# Design review: a minibinder for a Flavobacteriaceae acyl-CoA thioester hydrolase

The target is an acyl-CoA thioester hydrolase from Flavobacteriaceae.

Target sequence: MQVYTEERTVAQHDLDALNHVNNVRYVEWIQSISESHWLTATDNAARKDLVWVVKNHNITYKRSAMLGDSLEIKTFIQETKGPLSIRVVEIRNNKTQQLLVYAITEWCLLDGVSLKPKRVPEAIQKLFG

Starting binder sequence: REERIRRLLRASFQRVARTLPADGSFTLTEEEIETLVDLFLEAKNTSDLSSAVRAYFESRGLSSKKIDKLLFYIFQFFIFIS

Co-folded model of the target and the binder:
């Protein structure tokens, strides 16, 4: 299982009126790390004529993050089933190791020409472990 | 190719428009949906897309709170194009 990690420090512009990280920021970060992991693990040939769409997106907000918190954002593919790739994203406070956000996203692979669901190629499955 | 991806994006943003919260204060016009498609295709990454969407809707007079809500739903239903 290939794990991809990014670090992020909470800045003022990430905060809502209550001085906690705005939920829109968490969703943006989940999307961003998922994209970065896909692009880092694959090349142009592997990505040709492939499109991913979100089928289901389950996000649990466990604890708030505050200005200056150092966050670890970690992602991996938990399971691949036919056209579905089940991605986990975990966001933790680096100092306390407390889990702040837990997300499970069901990504559905589409053929880029027909836009119909397509089984995840074995070569791609192996790249993610 | 690009035309098919534009149709997929348009359908995705139309779905966002239909699922916006029932506070009743916010809908997307056809012009705004086409602009969102263009912004998505021009964006280099998620952060670039977020900034472009915010700038566009700020210029149209939407509050920061409404823009945050729109972005939240866009990323809730976002497609991932390689």
């Amino acid at each position: 299982m290939q794990v991809y990690t990014e670090e992020r420090t909470v800045a003022q512009h990430d905060l809502d009126a209550l001085n906690h990280v705005n939920n829109v920021r968490y969703v943006e970060w989940i999307q961003s790390i998922s994209e970065s992991h896909w692009l880092t693990a694959t090349d142009n040939a592997a990505r040709k004529d492939l499109v991913w769409v979100v089928k289901n997106h389950n996000i649990t907000y466990k604890r708030s993050a505050m200005l200056g918190d150092s966050l670890e954002i970690k992602t991996f593919i938990q399971e691949t089933k036919g056209p579905l790739s089940i991605r986990v994203v975990e966001i933790r406070n680096n100092k306390t190791q407390q889990l702040l956000v837990y997300a499970i996203t069901e990504w559905c692979l589409l053929d880029g020409v027909s836009l119909k669901p397509k089984r995840v190629p074995e070569a791609i499955q192996k790249l993610f472990g | 190719r690009e035309e098919r991806i534009r149709r997929l994006l348009r359908a995705s943003f139309q779905r966002v428009a239909r699922t916006l919260p029932a506070d009743g204060s916010f809908t997307l016009t056809e012009e705004e949906i086409e602009t969102l498609v263009d912004l998505f295709l021009e964006a280099k990454n998620t952060s670039d897309l977020s900034s472009a969407v915010r700038a566009y809707f700020e210029s149209r007079g939407l509050s920061s709170k409404k823009i945050d809500k729109l972005l939240f739903y866009i990323f809730q239903f976002f497609i991932f194009i390689s």

All structures and effects on binding described here are computed, and none has been measured.

## 1. Thr46 to Lys

Mutating binder Thr46 to Lys is expected to reduce affinity sharply. In the parent, here the starting design, this helix 3 threonine rests against target Gln31 and Ser32 and hydrogen bonds to Glu35.

The variant cannot be placed on the target with any certainty, so its contacts are unknown. Lysine could in principle pair with Glu35, but its long side chain may not fit a site occupied by a short one. Thr46 stays.

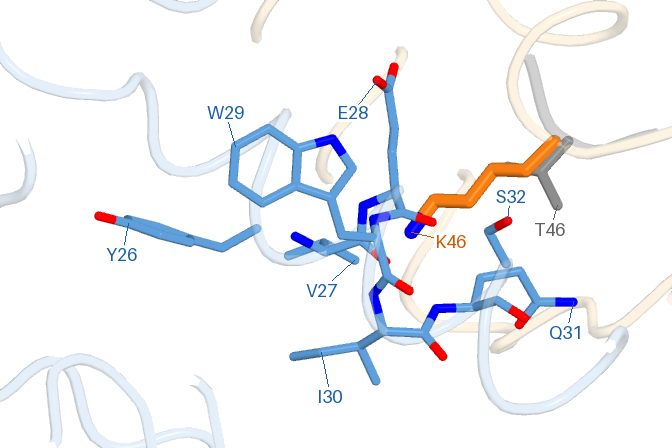
Thr46 to Lys laid onto the parent's pose, with the old side chain gray, the new one orange and target residues, including Glu28, Gln31 and Ser32, blue. Here and below, any dashes link polar atoms that lie close in one sampled model; the text follows the consensus of the predictions, so the two can differ.

## 2. Leu8 to Phe

With binder Leu8 changed to Phe, predicted affinity is about the same. The leucine, in helix 1, touches target Leu115, while the larger ring also reaches Val53 and Leu110. The extra hydrophobic contact brings no evident benefit, and the parent keeps Leu8.

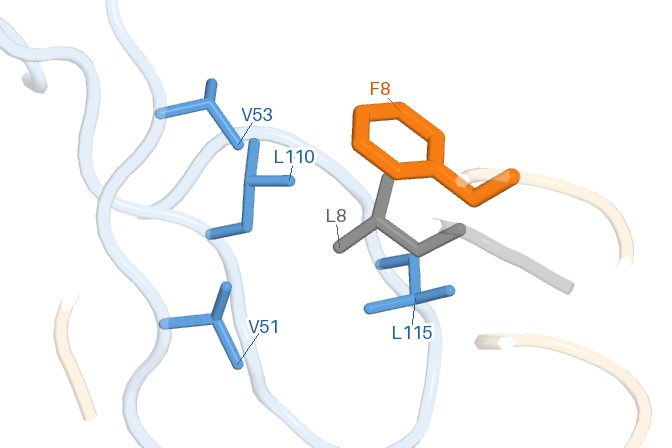
Leu8 to Phe, with target Val51, Val53, Leu110 and Leu115.

## 3. Phe80 to Ile

The modelled interface improves when binder Phe80 becomes Ile. In the parent, this strand residue lies against target Trp38, Trp52 and Trp107 and shares a backbone hydrogen bond with Trp52. Isoleucine keeps that bond and the Trp107 contact, trading the other tryptophan packing for contact with Glu35. Nearby, binder Ser82 gains packing and a backbone hydrogen bond with target Leu50.

A smaller, beta-branched side chain suits an extended backbone and may let the binder's tail pair further along the target strand. This variant becomes the parent.

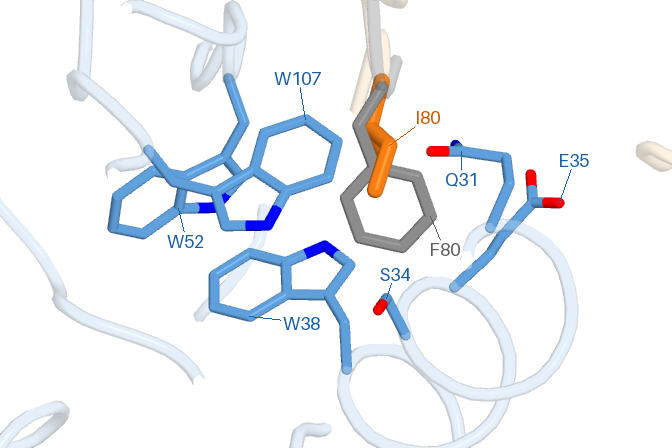
Phe80 to Ile, with target Glu35, Trp38, Trp52 and Trp107 among the residues shown.

## 4. Ser82 to Asp

Changing the binder's last residue, Ser82, to Asp is expected to reduce affinity. The serine hydrogen bonds to target Trp38, touches Arg47 and Leu50, and pairs its backbone with that of Leu50. Aspartate forms a salt bridge with Arg47 but loses the links to Trp38 and Leu50. Elsewhere, binder Arg4 gains packing against target Val113.

The new charge pair apparently does not repay the lost hydrogen bonds, so Ser82 is retained.

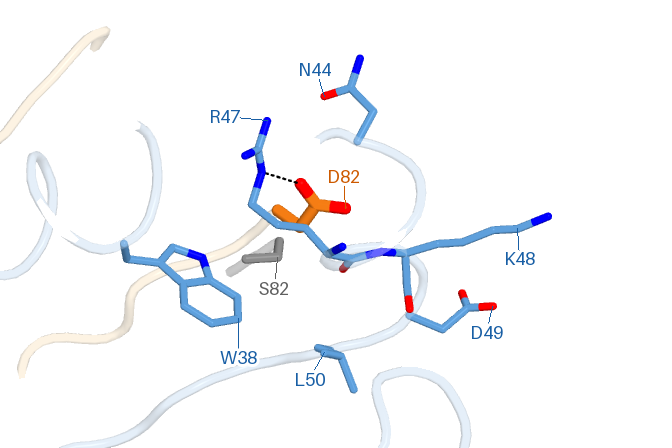
Ser82 to Asp, with target residues including Trp38, Arg47 and Leu50.

## 5. Phe78 to Gly

Replacing binder Phe78 with Gly greatly improves the modelled interface. The phenylalanine, in the loop just before the binder's strand, leans on target Gln31 and makes a backbone hydrogen bond with Val54. Glycine keeps only the hydrogen bond, but its neighbours gain: binder Phe75 and Ile79 form backbone hydrogen bonds to target His57 and Gln31, respectively, and Ile80 now meets target Ser34.

Removing the ring, freeing the backbone angles, or both may allow this whole segment to settle closer. The new parent carries Gly78 and Ile80.

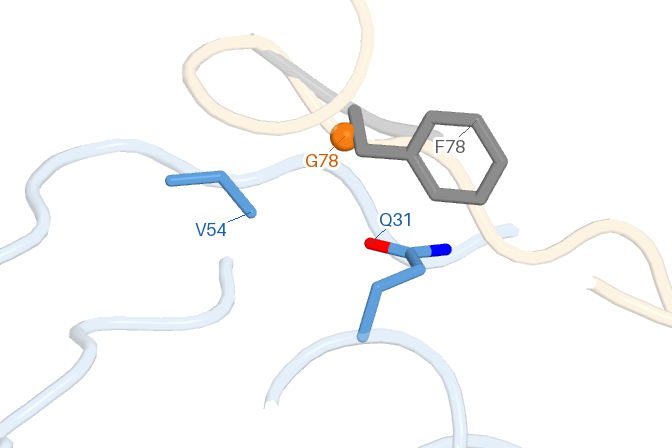
Phe78 to Gly, with target Gln31 and Val54.

## 6. Phe72 to Tyr

The mutation of binder Phe72 to Tyr leaves predicted affinity essentially unchanged. Either ring extends from helix 4 to cover target Val24 and Val27, and the added hydroxyl finds no steady hydrogen-bond partner on the target. Phe72 remains.

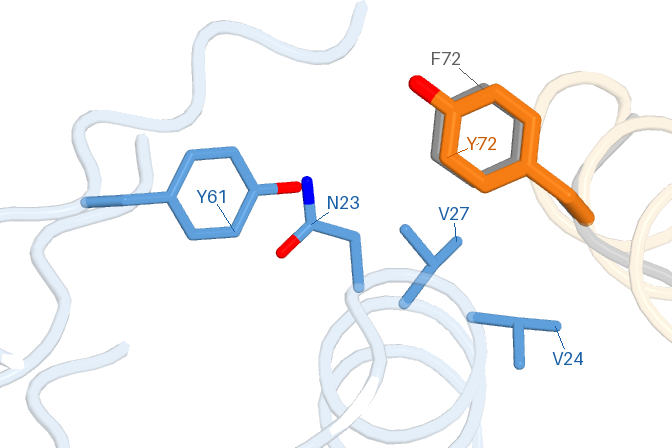
Phe72 to Tyr, with target Asn23, Val24, Val27 and Tyr61.

## 7. Arg4 to Ala

Trimming binder Arg4 to Ala has little effect on expected affinity. The helix 1 arginine hydrogen bonds to the backbone of target Val113 and lies against Val113 and Leu115. Alanine loses the bond but still touches both residues, while contact with target Val53 passes from binder Ile79 to Leu8. The hydrogen bond therefore seems dispensable, though the mutation is not carried forward.

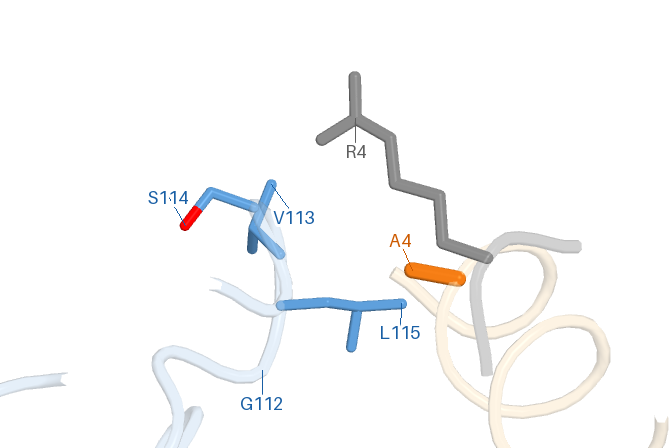
Arg4 to Ala, beside the target loop from Gly112 to Leu115.

## 8. Ser64 to Arg

When binder Ser64 becomes Arg, the modelled interface is neither better nor worse overall. The serine, in helix 4, has no lasting contact with the target, whereas arginine reaches the backbone of target His13 and Leu15 and hydrogen bonds there. Such peripheral bonds may only offset the cost of ordering and desolvating a flexible side chain. The parent is unchanged.

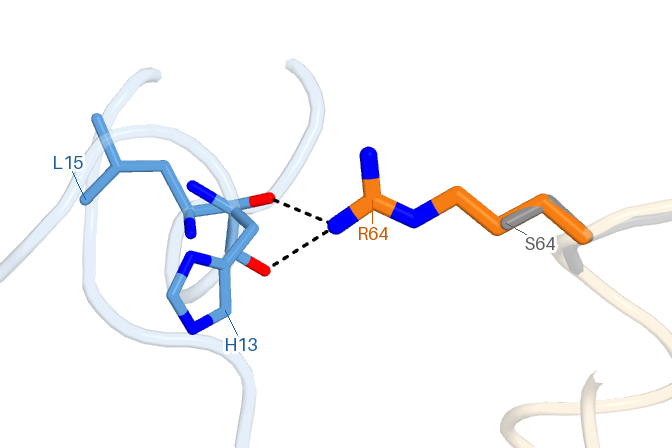
Ser64 to Arg, with target His13 and Leu15.

## 9. Glu30 to Pro

Predicted affinity holds steady on mutating binder Glu30 to Pro. Neither residue engages the target from this position in helix 2. Proline often disrupts helices, but it appears tolerated here. Glu30 is kept.

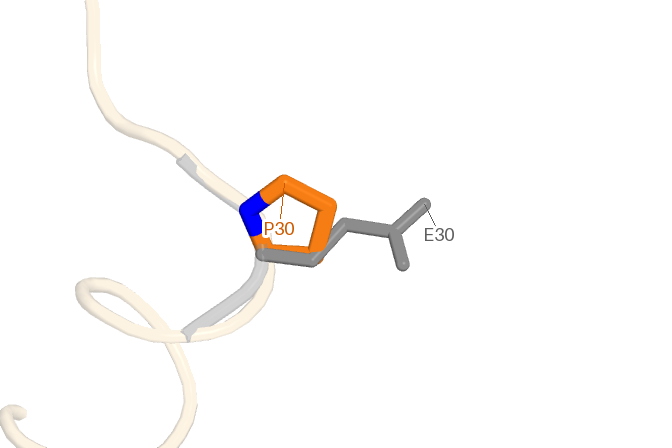
Glu30 to Pro, with no target residue near enough to show.

## 10. Leu20 to Val

The binder mutation Leu20 to Val is neutral for the modelled interface. This loop position makes no persistent target contact with either side chain, which probably explains the indifference. Leu20 stays in the parent.

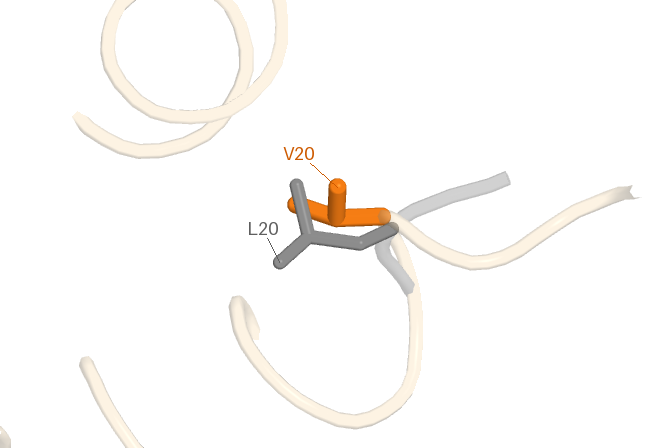
Leu20 to Val, with no target residue within drawing range.

## 11. Ile80 to Met

Exchanging binder Ile80 for Met makes no appreciable difference to expected affinity. Methionine preserves the contacts with target Glu35 and Trp107 and the backbone bond to Trp52, and it packs against Trp52 in place of Ser34.

Since methionine is unbranched, beta branching is unlikely to be the whole reason isoleucine outperforms phenylalanine. The site more plausibly prefers a hydrophobic side chain without a bulky, rigid ring. Ile80 is retained.

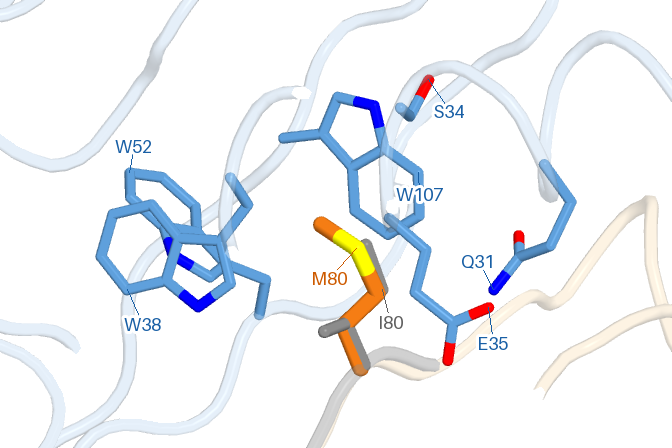
Ile80 to Met, with target residues including Ser34, Glu35, Trp52 and Trp107.

## 12. Arg4 to Leu

A variant with binder Arg4 changed to Leu is predicted to bind about as well as the parent. Leucine keeps the contact with target Leu115 but gives up both the packing and the hydrogen bond at Val113. The salt bridge from binder Arg1 to target Asp49 also disappears. As with alanine, the result suggests that polar contacts at this end contribute little. Arg4 remains.

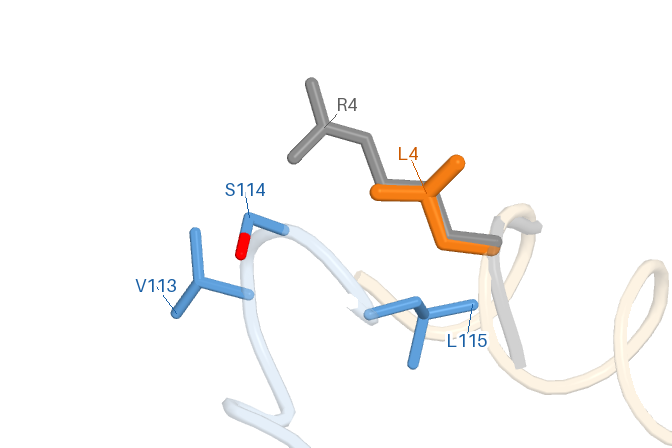
Arg4 to Leu, with target Val113, Ser114 and Leu115.

## 13. Phe75 to Ile

The modelled interface deteriorates when binder Phe75 is replaced by Ile. Both residues pack from helix 4 against target Val27, Glu28 and Gln31, but isoleucine lacks the backbone hydrogen bond to His57. The losses spread: binder Thr46 leaves target Ser32, binder Asp68 leaves target Val24, and binder Ile79 no longer bonds to target Gln31. Binder Gln76 does pick up a contact with target Val27.

The ring may help seat the surrounding helices and strand in a way the shorter, branched side chain cannot. Phe75 is kept.

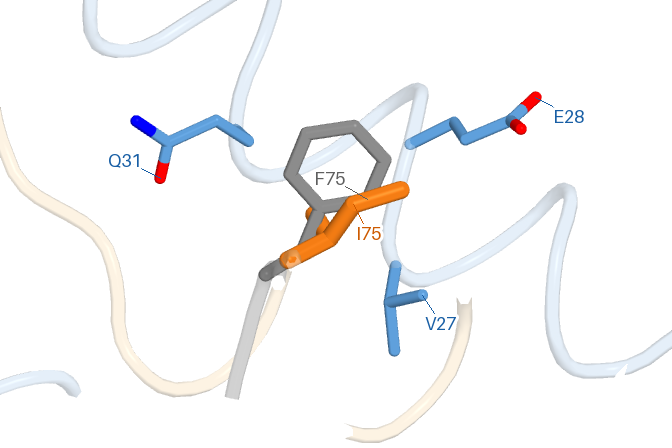
Phe75 to Ile, with target Val27, Glu28 and Gln31.

## 14. Ile5 to Val

Shortening binder Ile5 to Val leaves expected affinity where it is. The helix 1 isoleucine only grazes target Val51, Gly112 and Leu115, and valine has no consistent contact at all. There seems to be little to lose here, and the parent keeps Ile5.

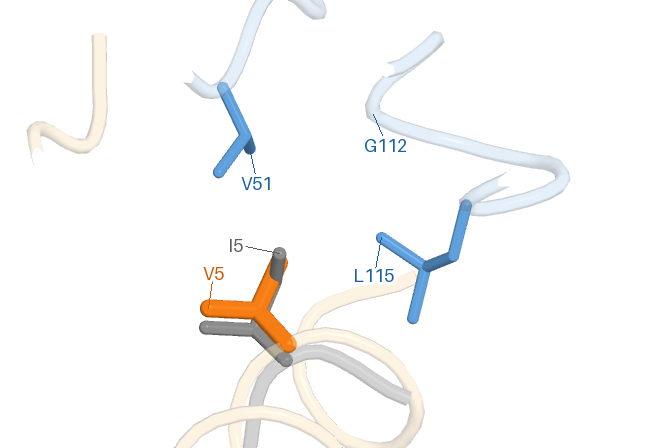
Ile5 to Val, with target Val51, Gly112 and Leu115.

## 15. Phe77 to Tyr

No real change in predicted affinity follows from mutating binder Phe77 to Tyr. Both rings, in the loop after helix 4, make only marginal contact with target Val54, and the hydroxyl adds no interaction with the target. The mutation is not adopted.

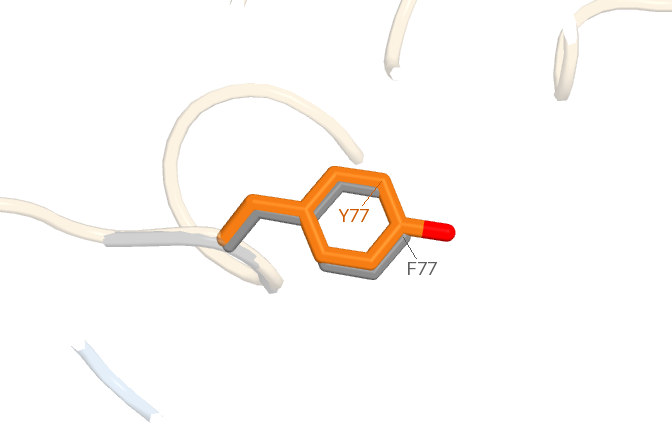
Phe77 to Tyr, with no target residue close enough to be drawn.

## 16. Thr46 to His

Mutating binder Thr46 to His is expected to reduce affinity. The threonine sits against target Gln31 and Ser32 and bonds to Glu35 through both its side chain and its backbone. Histidine touches all three and hydrogen bonds to Gln31 and Glu35, but loses the backbone bond. Binder Phe75 also loses its backbone bond to target His57, while binder Gln76 gains a bond to the His57 backbone.

Together with the lysine result, this suggests that larger side chains here disturb the fit, even when they make contacts of their own. Thr46 stays.

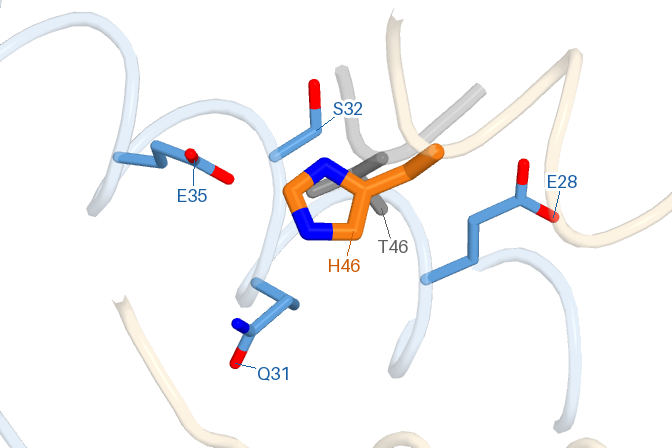
Thr46 to His, with target Glu28, Gln31, Ser32 and Glu35.

## The resulting design and what the target wants

The best design is variant 5, which combines Phe80 to Ile with Phe78 to Gly. Its interface is modelled with confidence and is much improved over the start.

Final binder sequence: REERIRRLLRASFQRVARTLPADGSFTLTEEEIETLVDLFLEAKNTSDLSSAVRAYFESRGLSSKKIDKLLFYIFQFGIIIS

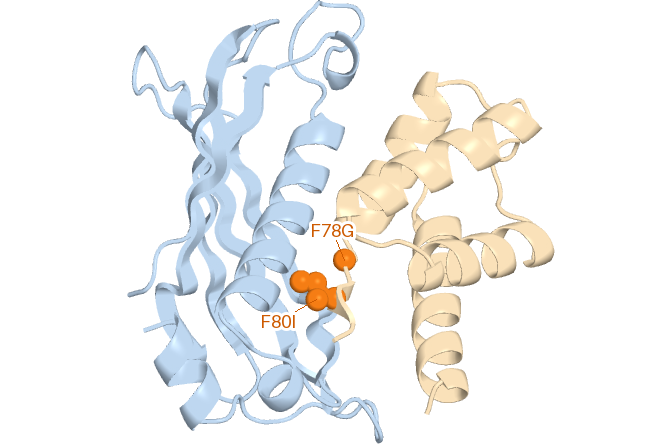
The final complex, with the target pale blue, the binder pale orange and the mutated positions, Gly78 and Ile80, as orange spheres.

The predictions favor a binder whose C-terminal segment pairs closely with the target strand, through backbone hydrogen bonds from binder positions 78, 80 and 82 to target Val54, Trp52 and Leu50. They prefer glycine at 78, a nonaromatic hydrophobic residue such as isoleucine or methionine at 80, and serine at 82, where it also bonds to target Trp38.

Along the target helix from Val24 to Glu35, they favor a small polar threonine at binder position 46 and phenylalanine at 75, with either phenylalanine or tyrosine at 72. Binder Ser50 and Asp68 add hydrogen bonds to target Glu28 and Asn22, though their importance is untested. Helix 1, near target Leu115, tolerates every substitution tried and benefits from none.

The models argue against lysine or histidine at 46, isoleucine at 75, phenylalanine at 78 or 80, and aspartate at 82. More broadly, they favor preserving the backbone hydrogen bonds at the centre of the interface over adding side-chain contacts at their expense.